Substitutions in an antibody against a Bacillaceae Rho termination factor-like N-terminal domain-containing protein

Target sequence: MKFYGHGIVWDKDNDKALCTFENGEYETDDQRAIDLLTEAGFEHDAEEPKSITEMGVPDLKKLAKQQGIEGYSKMDKEELLAVLVSE

Starting Fv, with heavy (HC) and light (LC) chains each numbered sequentially: VH: QVQLVQSGAEVKKPGASVKVSCKASGYTFTIHQINWVRQATGQGLEWMGWMTPYNGDTGYAQKFQGRVTMTRNTSISTAYMELSSLRSEDTAVYYCARPSDEGYIYYYNGMGVWGQGTTVTVSS VL: QSVLTQPPSVSAAPGQKVTISCSGSSSNIGSRRVYWYQQLPGTAPKLLIYSNNKRPSGIPDRFSGSKSGTSATLGITGLQTGDEADYYCGTGDNSRNEPNVFGGGTKLTVL

All structures and binding effects here, however plausible, are computed predictions rather than measurements.

1. The first candidate changes HC Tyr108 to Ser. Judged against the starting design, its predicted hold on the target is looser. The CDR-H3 tyrosine rests against target His6, and serine is probably too small to replace that ring, though the candidate cannot be reliably placed on the target. The starting design remains the current lead.

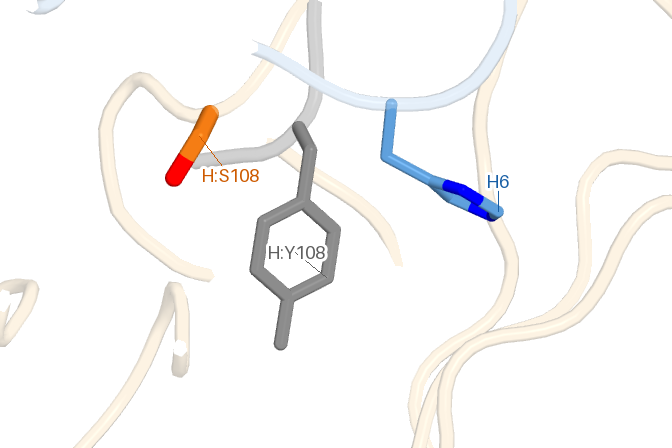
HC Tyr108 to Ser beside target His6, with the old side chain gray, the new one orange and the target blue. In every panel, a dashed line is a polar contact in that particular model; the text goes by what most predictions agree on, which may be fewer bonds.

2. The model suggests that HC His32 to Val with HC Glu102 to Gln leaves affinity lower than before. His32 in CDR-H1 only grazes target Ile8, as Glu102 in CDR-H3 does target Lys12. Such marginal contacts do not explain the loss, and no dependable complex emerges for comparison.

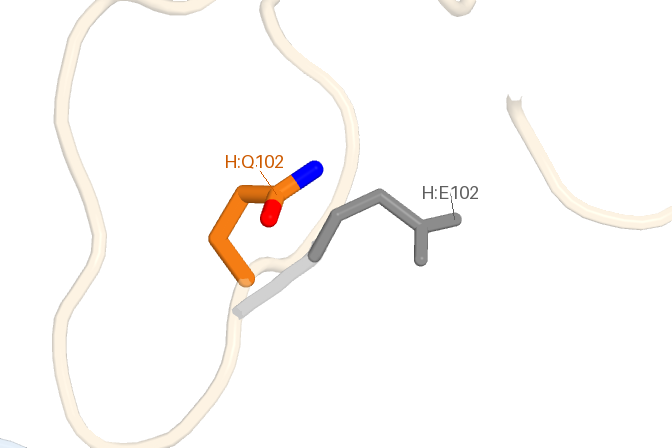
HC Glu102 to Gln, with no target residue near enough to draw.

3. If HC Tyr54 to Asn and LC Pro99 to Asn are introduced, the predicted verdict for binding is impairment. Tyr54 in CDR-H2 spreads across target Ile8, Trp10, Ala17 and Thr20, while Pro99 in CDR-L3 meets target His6. Small polar amides plausibly cover these surfaces poorly, but their placement is uncertain and either could be responsible.

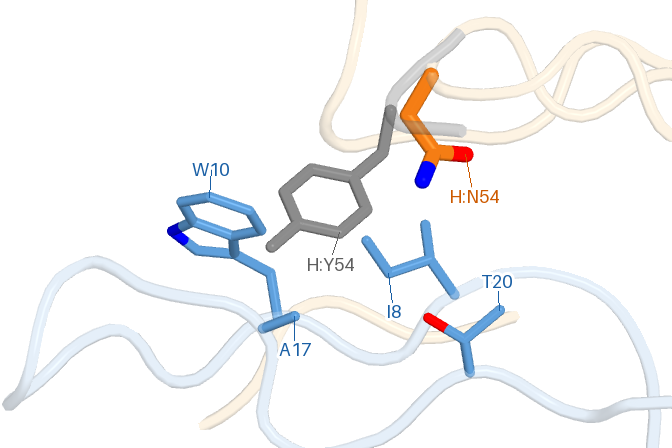
HC Tyr54 to Asn with target Ile8, Trp10, Ala17 and Thr20.

4. What HC Gln33 to His produces is weaker predicted binding. This CDR-H1 glutamine hydrogen-bonds to target His6. A stiffer imidazole ring may be unable to put a polar atom in the same spot, although the modelled complex is too uncertain to show this.

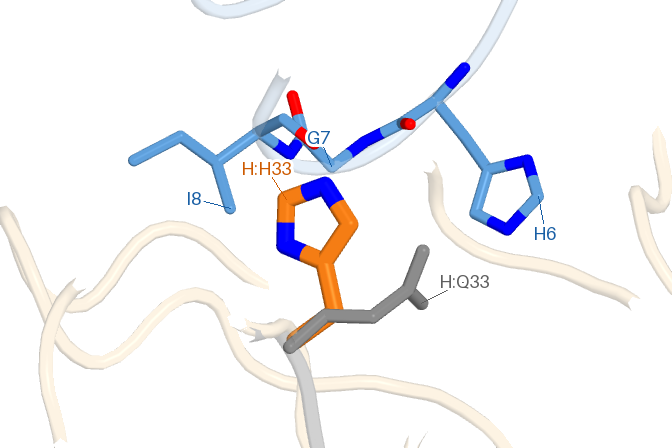
HC Gln33 to His, overlaid on the current lead's pose, with target His6, Gly7 and Ile8.

5. This candidate combines HC Thr30 to Ile with HC Trp50 to Tyr. Against the current lead, its computed hold is firmer. Thr30 in CDR-H1 hardly reaches target Ile8, whereas isoleucine settles against target Trp10. In CDR-H2, Tyr50 keeps tryptophan's contact with target His6 but gives up Gly7. The new hydrophobic contact is a plausible cause, though neither substitution is tested alone. Both are carried forward.

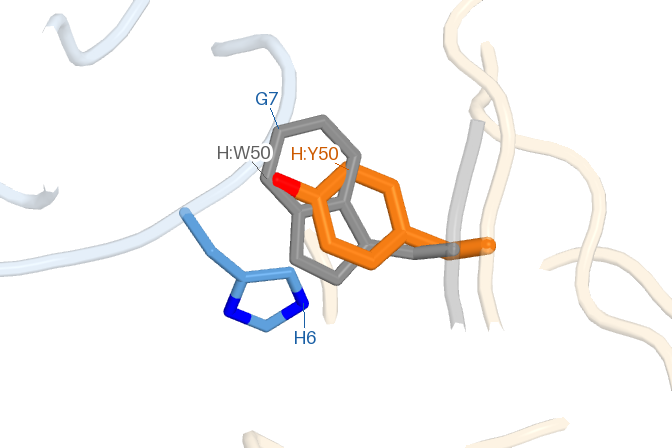
HC Trp50 to Tyr beside target His6 and Gly7.

6. The model puts affinity far lower after HC Asn55 to Phe and HC Tyr107 to Leu. Asn55 in CDR-H2 merely brushes target Thr20, but Tyr107 in CDR-H3 lies on a hydrophobic patch of target Val9, Ala40 and Phe42. Leucine may fill that patch less well, or phenylalanine may crowd the edge. No trustworthy structure is available to decide.

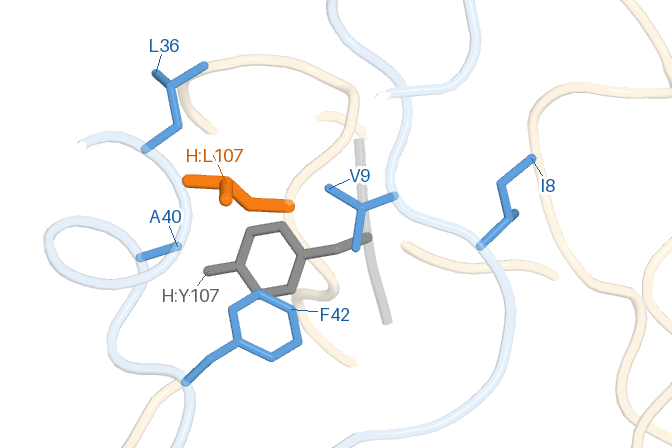
HC Tyr107 to Leu, overlaid on the current lead's pose, with target Ile8, Val9, Leu36, Ala40 and Phe42.

7. With HC Ile31 to Phe and HC Tyr104 to Asn, the expected verdict is severe impairment. In the current lead, Ile31 in CDR-H1 leans on target Trp10, and Tyr104 in CDR-H3 on target Glu39. Extra bulk at one site and less at the other could upset both contacts, but the new arrangement is unresolved.

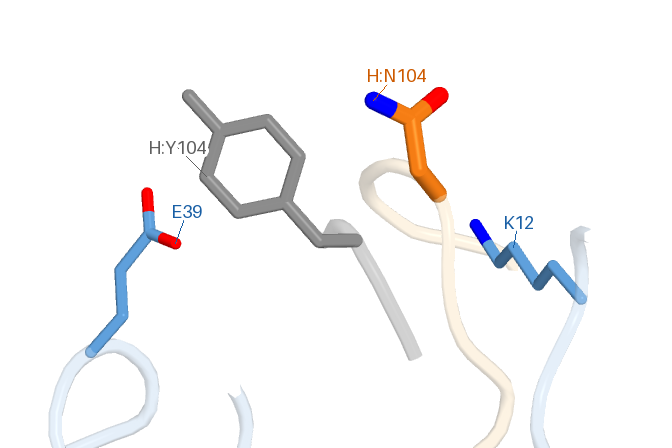
HC Tyr104 to Asn, overlaid on the current lead's pose, with target Lys12 and Glu39.

8. On its own, HC Ile31 to Leu produces much weaker predicted binding. Isoleucine sits against target Trp10, while the leucine candidate finds no convincing position on the target. The two residues match in size and are similarly hydrophobic, so shape probably matters: isoleucine branches at the beta carbon, next to the backbone, and leucine one carbon farther out.

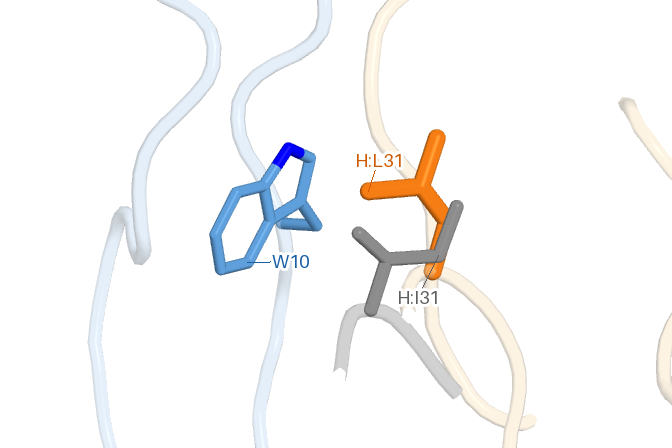
HC Ile31 to Leu beside target Trp10.

9. Compared with the current lead, the candidate bearing HC Ile31 to Tyr and HC Gln33 to Asp has a looser modelled hold. Tyr31 still meets target Trp10 and adds a hydrogen bond to target Asp15, but Asp33 scarcely reaches target His6. Elsewhere, HC Asp101 trades a backbone hydrogen bond to target Lys12 for a salt bridge, HC Tyr104 bonds to that lysine's backbone, and HC Ile105 reaches target Trp10. However, HC Tyr54 loses target Ala17 and Thr20. The added contacts apparently do not repay the lost ones.

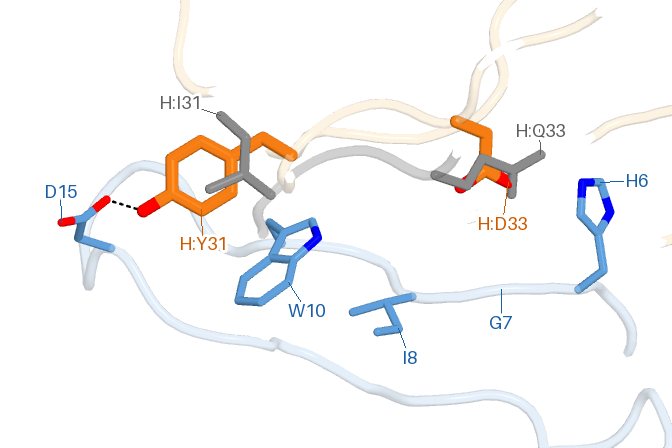
HC Ile31 to Tyr and HC Gln33 to Asp with target His6, Gly7, Ile8, Trp10 and Asp15.

10. The model suggests that HC Gln33 to Asp alone leaves affinity about where it was. The shorter side chain gives up the bond to target His6, instead touching Gly7 and hydrogen-bonding to the Ile8 backbone. LC Asn97 now bonds to target His6, perhaps compensating. This points to HC Tyr31, alone or in combination, as the previous candidate's liability. The current lead keeps glutamine.

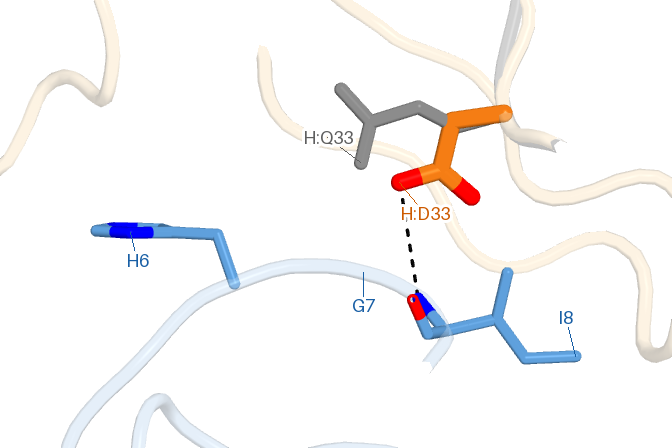
HC Gln33 to Asp with target His6, Gly7 and Ile8.

11. If HC Tyr104 to Arg is introduced, the computed verdict for binding is improvement. Where tyrosine rests on target Glu39, arginine forms a salt bridge with target Asp13, lies against Leu36 and makes a backbone-to-backbone hydrogen bond with Lys12. Its charged tip and long aliphatic stem seem to suit this mixed surface, outweighing the nearby positive charge of target Arg32 and the loss of HC Asp101's backbone bond to target Lys12. The substitution is kept.

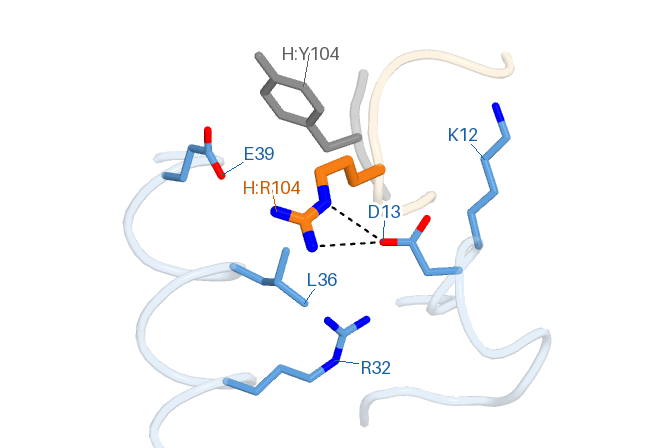
HC Tyr104 to Arg with target Lys12, Asp13, Arg32, Leu36 and Glu39.

12. What HC Gln33 to Asn yields is weaker modelled binding. Like aspartate, it exchanges the target His6 bond for contact with Gly7 and a bond to the Ile8 backbone, while LC Asn97 picks up target His6. HC Tyr50 gains target Gly7, but HC Tyr108 leaves target His6. That last loss, absent with aspartate, may explain why similar side chains fare differently.

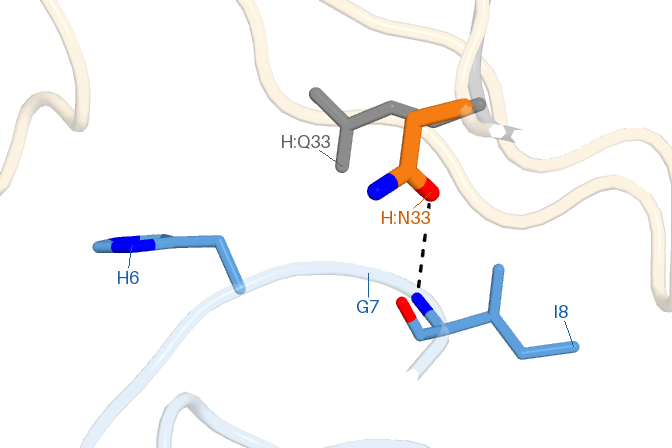
HC Gln33 to Asn with target His6, Gly7 and Ile8.

13. This candidate pairs HC Ile31 to Thr with HC Tyr50 to Trp. Judged against the current lead, its predicted hold is firmer. Threonine, beta-branched like isoleucine, stays against target Trp10. Tryptophan, the starting residue at HC 50, again covers target Gly7 as well as His6, and LC Arg32 in CDR-L1 gains a salt bridge with target Glu43. The credit cannot be divided, and both substitutions join the current lead.

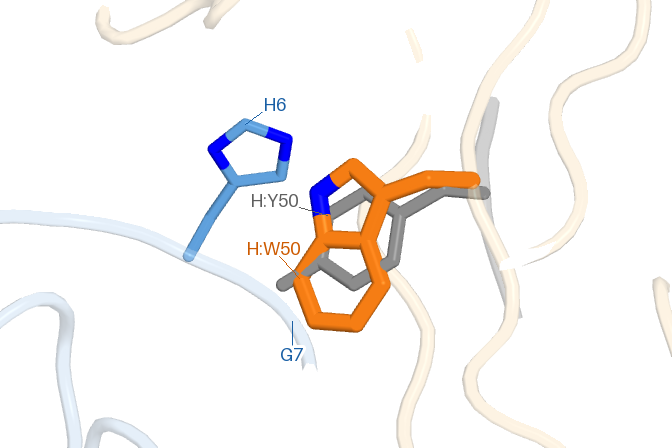
HC Tyr50 to Trp beside target His6 and Gly7.

14. According to the model, HC Tyr54 to Gly with LC Arg33 to Ala leaves affinity far lower. Glycine reduces the tyrosine's broad footprint to a faint touch on target Ile8. In CDR-L1, alanine loses arginine's hydrogen bond to the target Gly41 backbone. The damage appears to spread, as HC Gln33 and HC Tyr108 release target His6, and LC Arg32 parts from target Glu43.

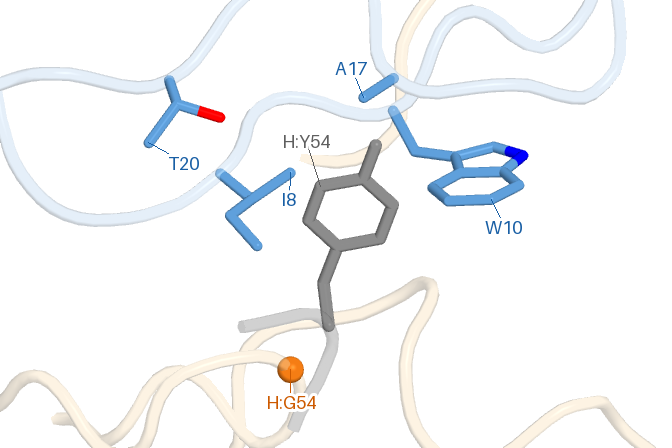
HC Tyr54 to Gly with target Ile8, Trp10, Ala17 and Thr20.

15. If HC Gln33 to Asn and LC Pro99 to His are introduced, the predicted verdict is severe impairment. Asn33 again bonds to the target Ile8 backbone instead of His6, while LC His99 retains proline's contact with target His6. HC Thr52 gains target Gly7, and HC Tyr107 bonds to the target His6 backbone but leaves Ala40. LC Arg32 and LC Arg33 lose target Glu43 and Gly41, respectively, suggesting that a shift around target His6 costs the light chain its polar contacts.

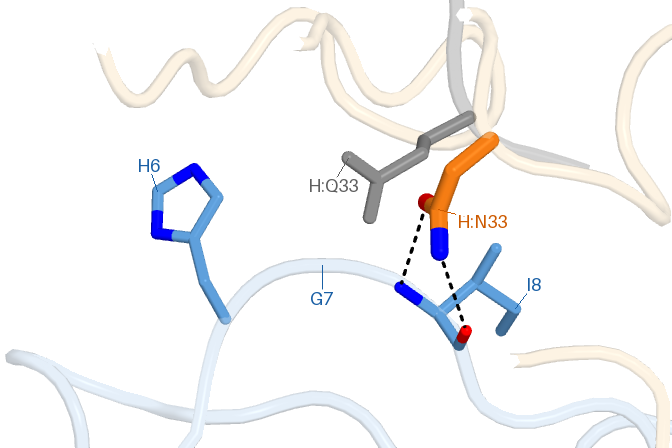
HC Gln33 to Asn in the paired candidate, with target His6, Gly7 and Ile8.

Candidate 13 is the best overall, differing from the start by HC Thr30 to Ile, HC Ile31 to Thr and HC Tyr104 to Arg. Its predicted binding is far better than the starting design's, with moderate confidence in the modelled interface.

Final sequence: VH: QVQLVQSGAEVKKPGASVKVSCKASGYTFITHQINWVRQATGQGLEWMGWMTPYNGDTGYAQKFQGRVTMTRNTSISTAYMELSSLRSEDTAVYYCARPSDEGRIYYYNGMGVWGQGTTVTVSS VL: QSVLTQPPSVSAAPGQKVTISCSGSSSNIGSRRVYWYQQLPGTAPKLLIYSNNKRPSGIPDRFSGSKSGTSATLGITGLQTGDEADYYCGTGDNSRNEPNVFGGGTKLTVL

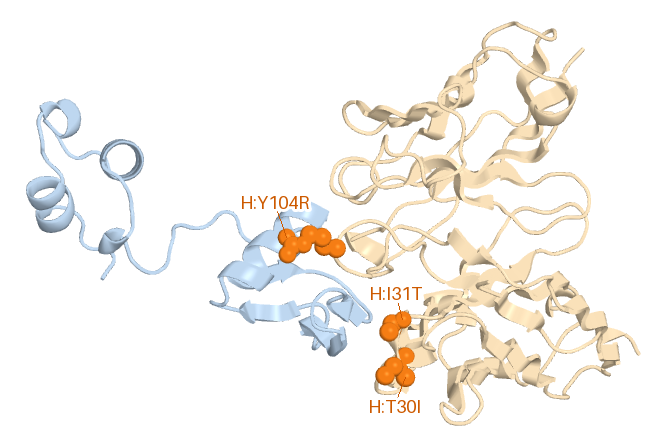
The final complex, with the target pale blue, the binder pale orange and side chains that differ from the start as orange spheres.

The predictions favor a binder that covers the target strand from Ile8 to Trp10 and the neighboring helix with aromatic and branched side chains. HC Ile30, Thr31, Tyr54, Ile105 and Tyr106 surround target Trp10, with Tyr106 also pairing with its backbone, and HC Tyr107 covers target Val9, Ala40 and Phe42. HC 31 appears to prefer beta branching, since candidates with Leu, Phe or Tyr there all fall behind.

Around target His6, the favored set is HC Trp50, HC Tyr108 and LC Pro99, with Gln at HC 33, where Asp is tolerated but His and Asn are disfavored. Arginines supply polar links, from HC 104 to target Asp13 and from LC 32 and 33 to target Glu43 and the Gly41 backbone. The predictions argue against shrinking the tyrosines at HC 54, 107 and 108, although only the last is tested in isolation.